# Exploring an antibody interface with ribosomal protein S6

The target is ribosomal protein S6 from Harpellales: MPLYEILSISKAGLHKIIMGDLLKQTATKVLDQGGAVRGFMRMSNDQPLPYKIRKDKIWQTNGMYWAFHFYSNPTVANNLLIEMRKDDRVLRANLVKVGDKLNDYIKLKDKTIMPSV

The starting antibody Fv, numbered sequentially along each chain, is: VH: QVQLVQSGAEVKKPGSSVKVSCKASGYTFDDYDIHWVRQAPGQGLEWMGIIYTWFDVAYYNQRFKGRVTITADESTSTAYMELSSLRSEDTAVYYCARSPEDDYYLDYWGQGTLVTVSS VL: DIVMTQTPLSLSVTPGQPASISCRSSQSLLYSEGYNSLHWYLQKPGQSPQLLIYKASNRFSGVPDRFSGSGSGTDFTLKISRVEAEDVGVYYCMQSLILPRTFGQGTKLEIK

Predicted starting complex, target first:
């Protein structure tokens, strides 16, 4: 079962309860389909986006970056990505197959928009 | 310095609930996640669940599903674990412990809270 | 769930002698190159567990250098180069690769 990362940008300023529901939804989708969850990671606080993103007819200038790490078959991972991109709380989502092999060396979080300290 | 200070020991009757608190100090509460781990007398460690404090979302070991609720209050830097429908087998020391947001090793632990369930 | 198996479950060591504790997982704990999701804890008598080694081989702050961790994938080892009286307690490995997190059964270290 491959390891996947979904790197997501959510709307800035969402209440914790709304963000928590989003995370529950994504993890539940994986677990219900026989996958496994590693966890969630906050990649940023609310911050300005490098480009405006239009979502539901509103231009968004800020967002919060976060990651979801999970194991699933490719079909579950792609279906989750599609569902996330339709969600009104999510501005962007990208699916990355991190590795099902030792030599797949995307060093998580060394893509350092965020301080490593 | 980093401290996790738990509420005091409790004696409970079967069928009741217990709520253990874990007050954090010495760090930014939402930058770390809180886990709950228990240890029955003479037994090993059993992971109960985690709360991702920044996201305010909890996940539980399925063995406890339906009986455990884990919450956190950022304004008081306090996490809570509530275990319902207590049985004698729930007699244990309950620990809170924190992990870095981007890693899941448990770097600092609370002192433990003994919960005794007896009729 | 990932099953964690420790051997031995009990160990009696003369002070100054080395000790070695093994931990085996039911599946690989390798998350990425150099990152094994395996951690070691010591619970001294009457105390809370304390972190010794994280990510298989990194000593936590304040842990003496006589403690070392090694291994990758499914097989991991904690070594104590020279056991001291303060090292008495129960040693646990824990995996953090997936939920739920799981511990080994523990290895009780005693001074002979």
């Amino acid at each position: 079962m491959p390891l996947y990362e979904i790197l997501s940008i959510s709307k800035a300023g969402l209440h914790k309860i709304i963000m928590g529901d989003l995370l529950k939804q994504t993890a539940t989708k994986v677990l219900d389909q026989g996958g496994a969850v590693r966890g969630f990671m906050r990649m940023s606080n609310d911050q300005p986006l490098p480009y405006k993103i239009r979502k539901d007819k509103i231009w968004q200038t800020n967002g919060m970056y976060w990651a979801f790490h999970f194991y699933s078959n490719p079909t579950v991972a792609n279906n989750l990505l599609i569902e996330m991109r339709k969600d009104d709380r999510v501005l962007r989502a990208n699916l990355v197959k991190v590795g099902d092999k030792l030599n797949d060396y995307i060093k998580l979080k060394d893509k350092t928009i965020m301080p490593s300290v | 310095q980093v401290q996790l200070v738990q509420s005091g020991a409790e004696v409970k009757k079967p069928g009741s609930s217990v709520k253990v608190s874990c007050k954090a100090s010495g760090y930014t509460f939402d930058d770390y996640d809180i886990h709950w781990v228990r240890q029955a007398p003479g037994q090993g460690l059993e992971w109960m669940g985690i709360i991702y404090t920044w996201f305010d979302v909890a996940y539980y070991n399925q063995r406890f599903k339906g009986r455990v609720t884990i919450t956190a209050d950022e304004s008081t830097s306090t996490a809570y674990m509530e275990l319902s429908s207590l049985r004698s087998e729930d007699t244990a020391v309950y620990y809170c412990a924190r992990s870095p947001e981007d890693d899941y090793y448990l770097d600092y632990w609370g002192q433990g809270t003994l919960v005794t369930v007896s009729s | 769930d990932i099953v964690m198996t420790q051997t031995p479950l009990s160990l009696s060591v003369t002070p100054g002698q080395p000790a070695s504790i093994s931990c085996r997982s039911s599946q690989s704990l390798l998350y990425s190159e150099g990152y094994n999701s395996l951690h070691w804890y010591l619970q001294k008598p009457g105390q809370s567990p304390q972190l010794l080694i994280y990510k298989a081989s990194n000593r936590f702050s304040g842990v003496p250098d006589r403690f070392s961790g090694s291994g990758s994938g499914t097989d991991f080892t904690l070594k104590i180069s020279r056991v001291e009286a303060e090292d008495v307690g129960v040693y646990y490995c824990m995996q953090s690769l997936i939920l739920p997190r799981t511990f080994g059964q523990g290895t009780k270290l005693e001074i002979k």

Every structure here is a prediction, and all binding outcomes are inferred from those models without any measurement.

## The VL CDR1 and VH CDR1 loops

What does VL Y35E do? Computed binding stays about level, so the starting design remains the baseline. VL Tyr35 hydrogen-bonds to target Arg38, whereas glutamate only grazes it despite the complementary charge. VH Tyr59 also loses its hydrogen bond to the backbone of target Leu23.

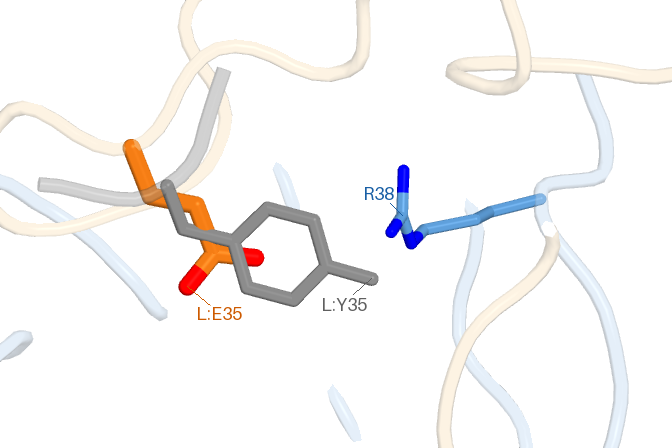
VL Y35E beside target Arg38, with the old side chain in gray, the new one in orange and the target in blue. The close-ups each come from a single predicted structure, whose polar contacts are dashed; only those that persist from model to model count as bonds in the text.

How does VH D31G + VL R101Q fare? It ranks about the same and is not kept. VH Asp31's salt bridge to target Arg42 disappears, as does VL Arg101's hydrogen bond to the backbone of target Arg38. Contacts with target Lys16, Leu23 and Met41 go too, leaving the unchanged outcome unexplained.

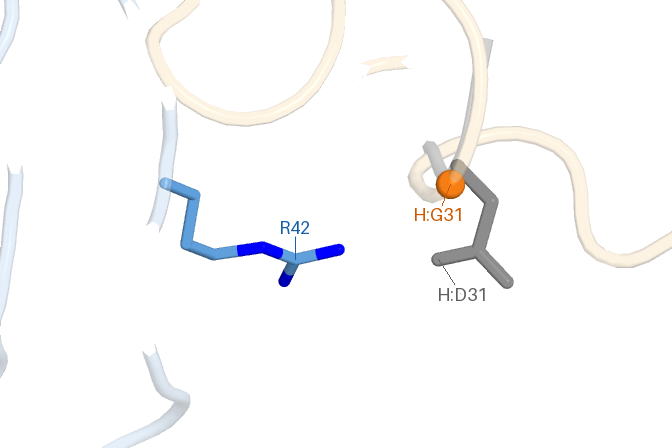
VH D31G beside target Arg42.

## Aromatic side chains in VH CDR2 and VL CDR1

What happens with VH Y52F + W54F? This mutant ranks higher and becomes the baseline. VH Phe52 keeps tyrosine's contact with target Phe40 and adds Gly39, while VH Phe54 lies against target Arg42 and Met64, as tryptophan did. Nearby, VH Phe55 gains contact with target Phe40, though VH Tyr59 loses its hydrogen bond. Nonpolar rings may suit this largely hydrophobic patch, but neither substitution can be credited alone.

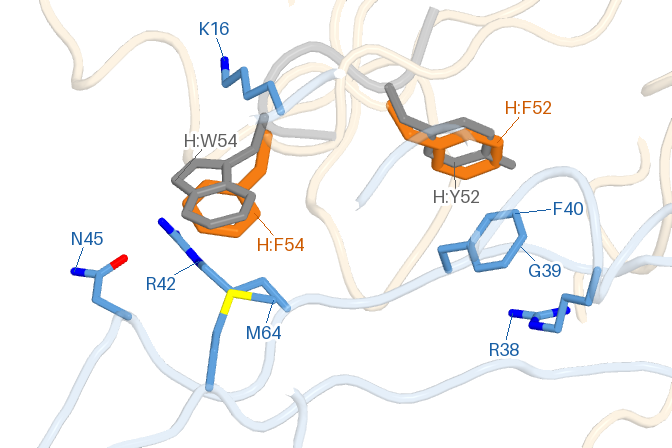
VH Y52F + W54F among target residues including Gly39, Phe40, Arg42 and Met64.

What about trading a ring for a branched side chain with VL Y31L? Computed binding goes down. Leucine still rests against target Leu3 and Arg38, but tyrosine's hydrogen bond to His69 is gone and nothing replaces it. The shorter side chain may fill this site less well.

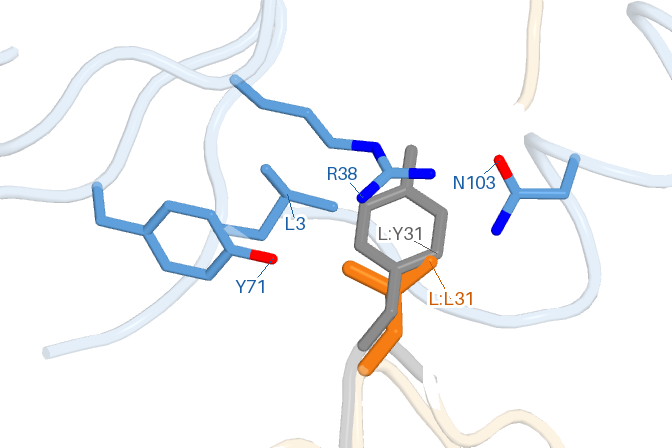
VL Y31L near target Leu3, Arg38 and Tyr71, with the old binder overlaid on the new pose.

## The VH loops around target Phe40

How does VH E101L + Y104D compare? It ranks far lower, and neither new residue can be placed reliably. In the baseline, VH Glu101 forms a salt bridge with target Arg42, while VH Tyr104 lies against target Arg38 and hydrogen-bonds to the Phe40 backbone. Removing both sets of interactions plausibly unsettles the interface.

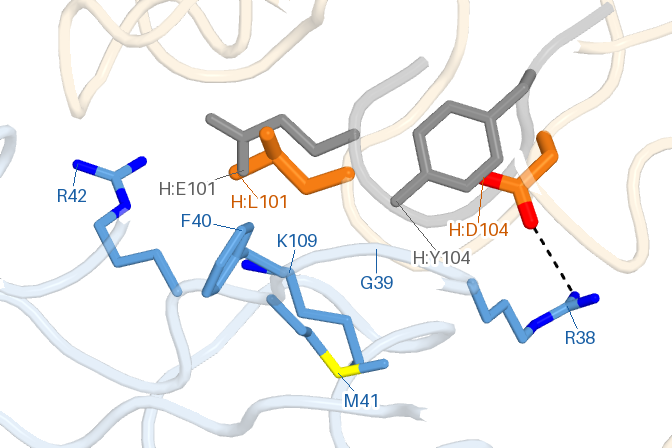
VH E101L + Y104D with target Arg38 through Arg42.

What does an added hydroxyl do in VH F55Y? It is expected to reduce affinity. VH Phe55 nestles among target Met19, Leu23, Phe40, Met41, Arg42 and Trp66. Tyrosine retains Met19 and Leu23 and picks up Met64, but loses the rest. A polar tip probably fits poorly in this greasy pocket between helix and sheet.

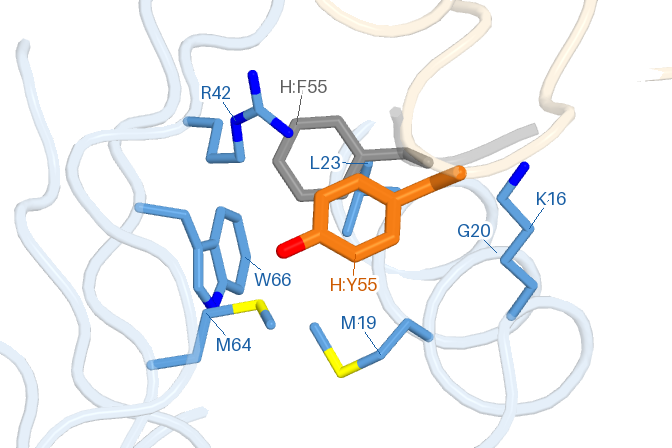
VH F55Y among target residues including Met19, Leu23, Met64 and Trp66.

Where does VH Y104Q land? It is inferior by the score. Glutamine makes no lasting target contact, giving up both the packing against Arg38 and the bond to the Phe40 backbone. VH Tyr59 also loses touch with target Ala27. Glutamine can donate hydrogen bonds, but may lack the reach and rigidity needed here.

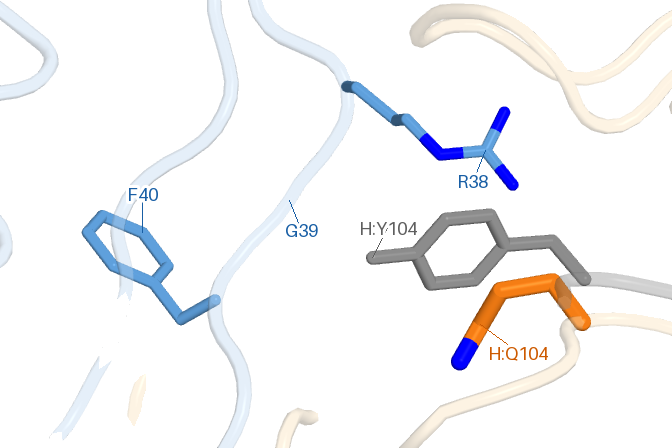
VH Y104Q beside target Arg38, Gly39 and Phe40.

## The VL loops along the target's strands

What follows from introducing a charge with VL L99D? Computed binding goes down sharply. VL Leu99 lies against target Val37, and their backbones share a hydrogen bond. Aspartate only brushes Val37 and Arg38. Other contacts rearrange, with VL Tyr35 losing its bond to target Arg38. The cost of stripping water from a carboxylate beside valine may be to blame.

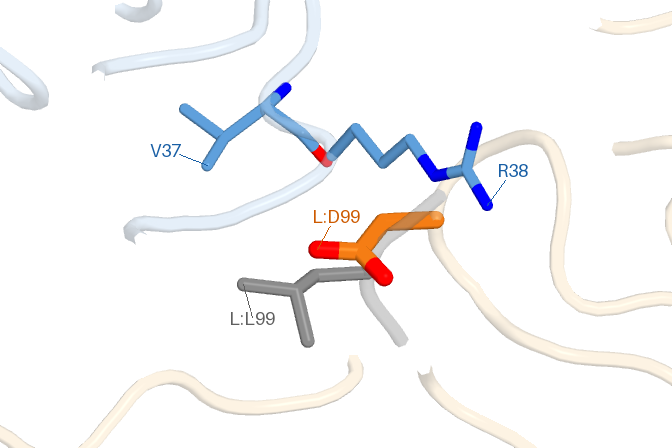
VL L99D beside target Val37 and Arg38.

What does removing a hydroxyl do in VL Y31F? It is expected to enhance affinity, and this mutant becomes the baseline. Phenylalanine keeps the contacts with target Leu3 and Arg38 and packs against His69 in place of the hydrogen bond. Together with the leucine result, this suggests that the ring matters and the hydroxyl is dispensable.

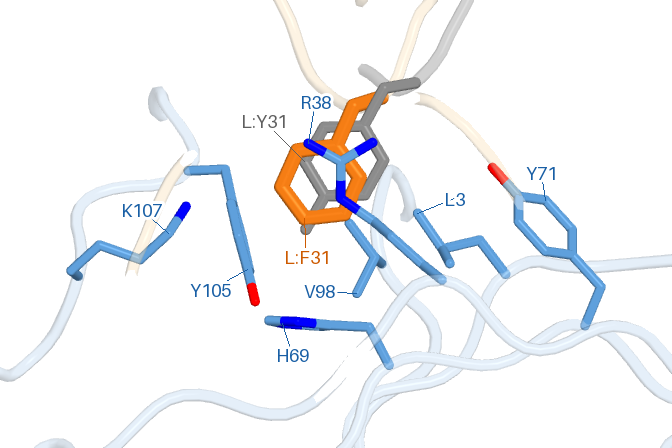
VL Y31F among target residues including Leu3, Arg38, His69 and Val98.

## The CDR3 loops around target Arg38

How does VH D102G + VL L97I perform? It is superior by the score and is carried forward as the baseline. VH Gly102 gives up aspartate's contact with target Met41, and its backbone now hydrogen-bonds to target Arg38. VL Ile97 meets target Tyr71, just as leucine did. Glycine's flexibility may help the loop settle, although either substitution could account for the gain.

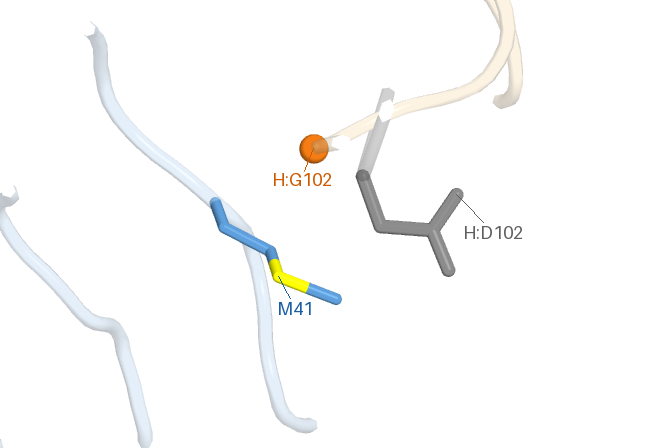
VH D102G beside target Met41.

What about a neutral amide, as in VL L99N? This mutant ranks lower. Asparagine preserves the backbone hydrogen bond with target Val37 but loses leucine's packing against it. Meanwhile, target Arg38 gains a bond to the VL Ile97 backbone and loses the one to VH Gly102. Backbone pairing alone seems not to replace the hydrophobic contact.

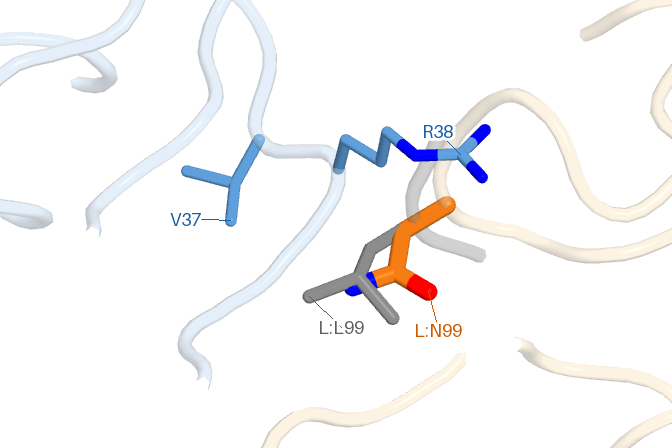
VL L99N beside target Val37 and Arg38.

What comes of adding bulk with VH G102I + VL I97F? The pair is expected to reduce affinity greatly. VH Ile102 keeps the backbone bond to target Arg38 and adds contact with Met41. VL Phe97 stays against target Tyr71 and gains its own backbone bond to Arg38. VH Glu101 no longer packs against target Arg42, but the contacts hardly explain so large a drop.

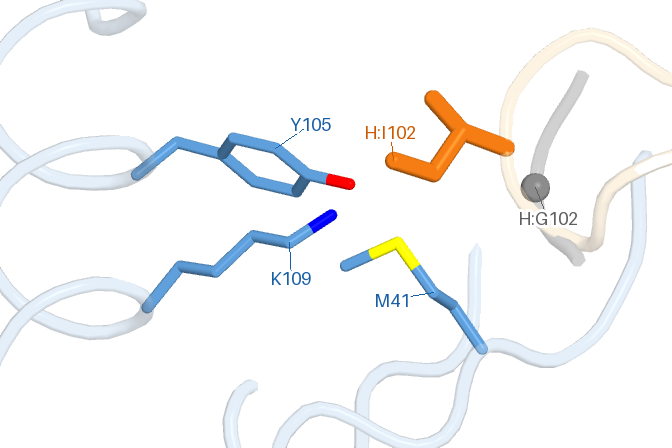
VH G102I with target Met41, Tyr105 and Lys109.

How does a smaller ring fare in VH Y104H? Computed binding goes down. Histidine only skims target Arg38 and misses the Phe40 backbone, and VH Gly102 loses its bond to Arg38 as well. As with glutamine, the likely shortfall is reach: tyrosine can cover the arginine while extending its hydroxyl to the backbone.

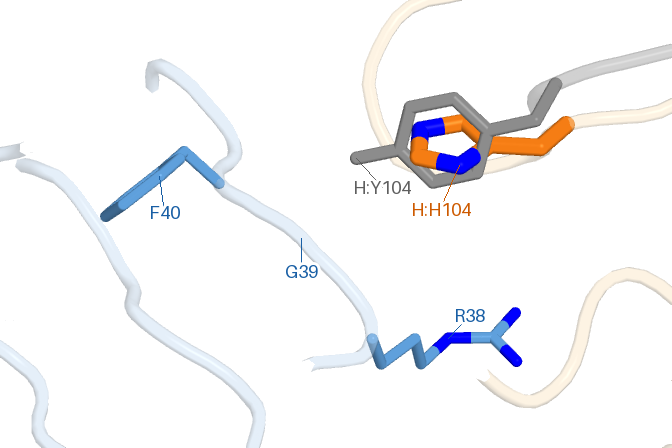
VH Y104H beside target Arg38, Gly39 and Phe40.

What does VH G102I do by itself? It ranks lower, so the baseline stands. Isoleucine retains the backbone bond to target Arg38 and adds packing against Met41 and Ile106, so the contacts offer no clear cause. A branched residue may restrict the loop. The drop is smaller than with VL I97F included, suggesting that phenylalanine adds to the penalty in that pair.

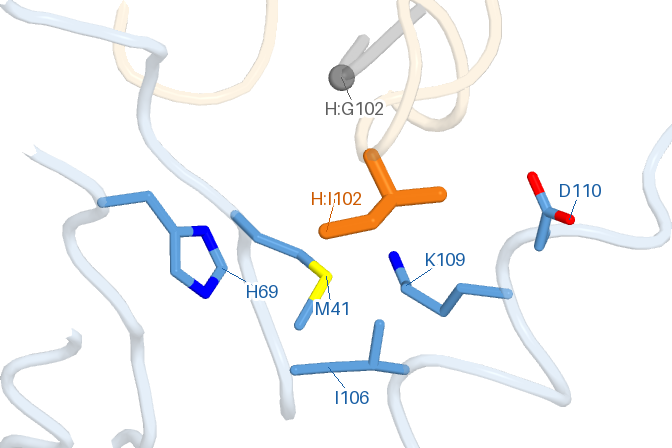
VH G102I among target residues including Met41, His69 and Ile106.

## The whole interface

The best design carries VH Y52F + W54F + D102G and VL Y31F + L97I. It ranks far higher than the start, and its interface is predicted with confidence.

Its sequence is: VH: QVQLVQSGAEVKKPGSSVKVSCKASGYTFDDYDIHWVRQAPGQGLEWMGIIFTFFDVAYYNQRFKGRVTITADESTSTAYMELSSLRSEDTAVYYCARSPEGDYYLDYWGQGTLVTVSS VL: DIVMTQTPLSLSVTPGQPASISCRSSQSLLFSEGYNSLHWYLQKPGQSPQLLIYKASNRFSGVPDRFSGSGSGTDFTLKISRVEAEDVGVYYCMQSIILPRTFGQGTKLEIK

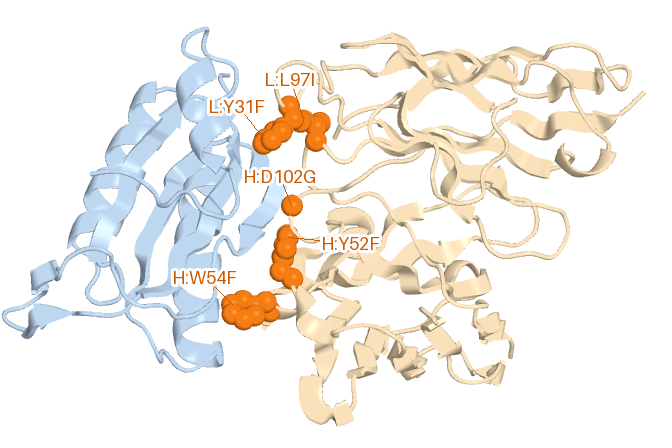
The final complex, with the target in pale blue, the binder in pale orange and the side chains that differ from the start as orange spheres.

Against this target, the predictions favor nonpolar rings on the hydrophobic surfaces. That means phenylalanine at VH 55 for the pocket lined by target Met19, Leu23 and Trp66, the neighboring pair of VH Phe52 and Phe54, and VL Phe31 against target Leu3 and His69.

Along the target strand from Val37 to Arg42, they favor tyrosine at VH 104, where ring and hydroxyl both find partners, and leucine at VL 99, which combines packing with a backbone bond. Glycine at VH 102 and isoleucine at VL 97 are favored together. VH Glu101 keeps its salt bridge to target Arg42, though its own contribution is not isolated.

The predictions disfavor a hydroxyl at VH 55, leucine at VL 31, polar residues at VL 99, shorter polar side chains at VH 104, and isoleucine at VH 102, especially alongside phenylalanine at VL 97.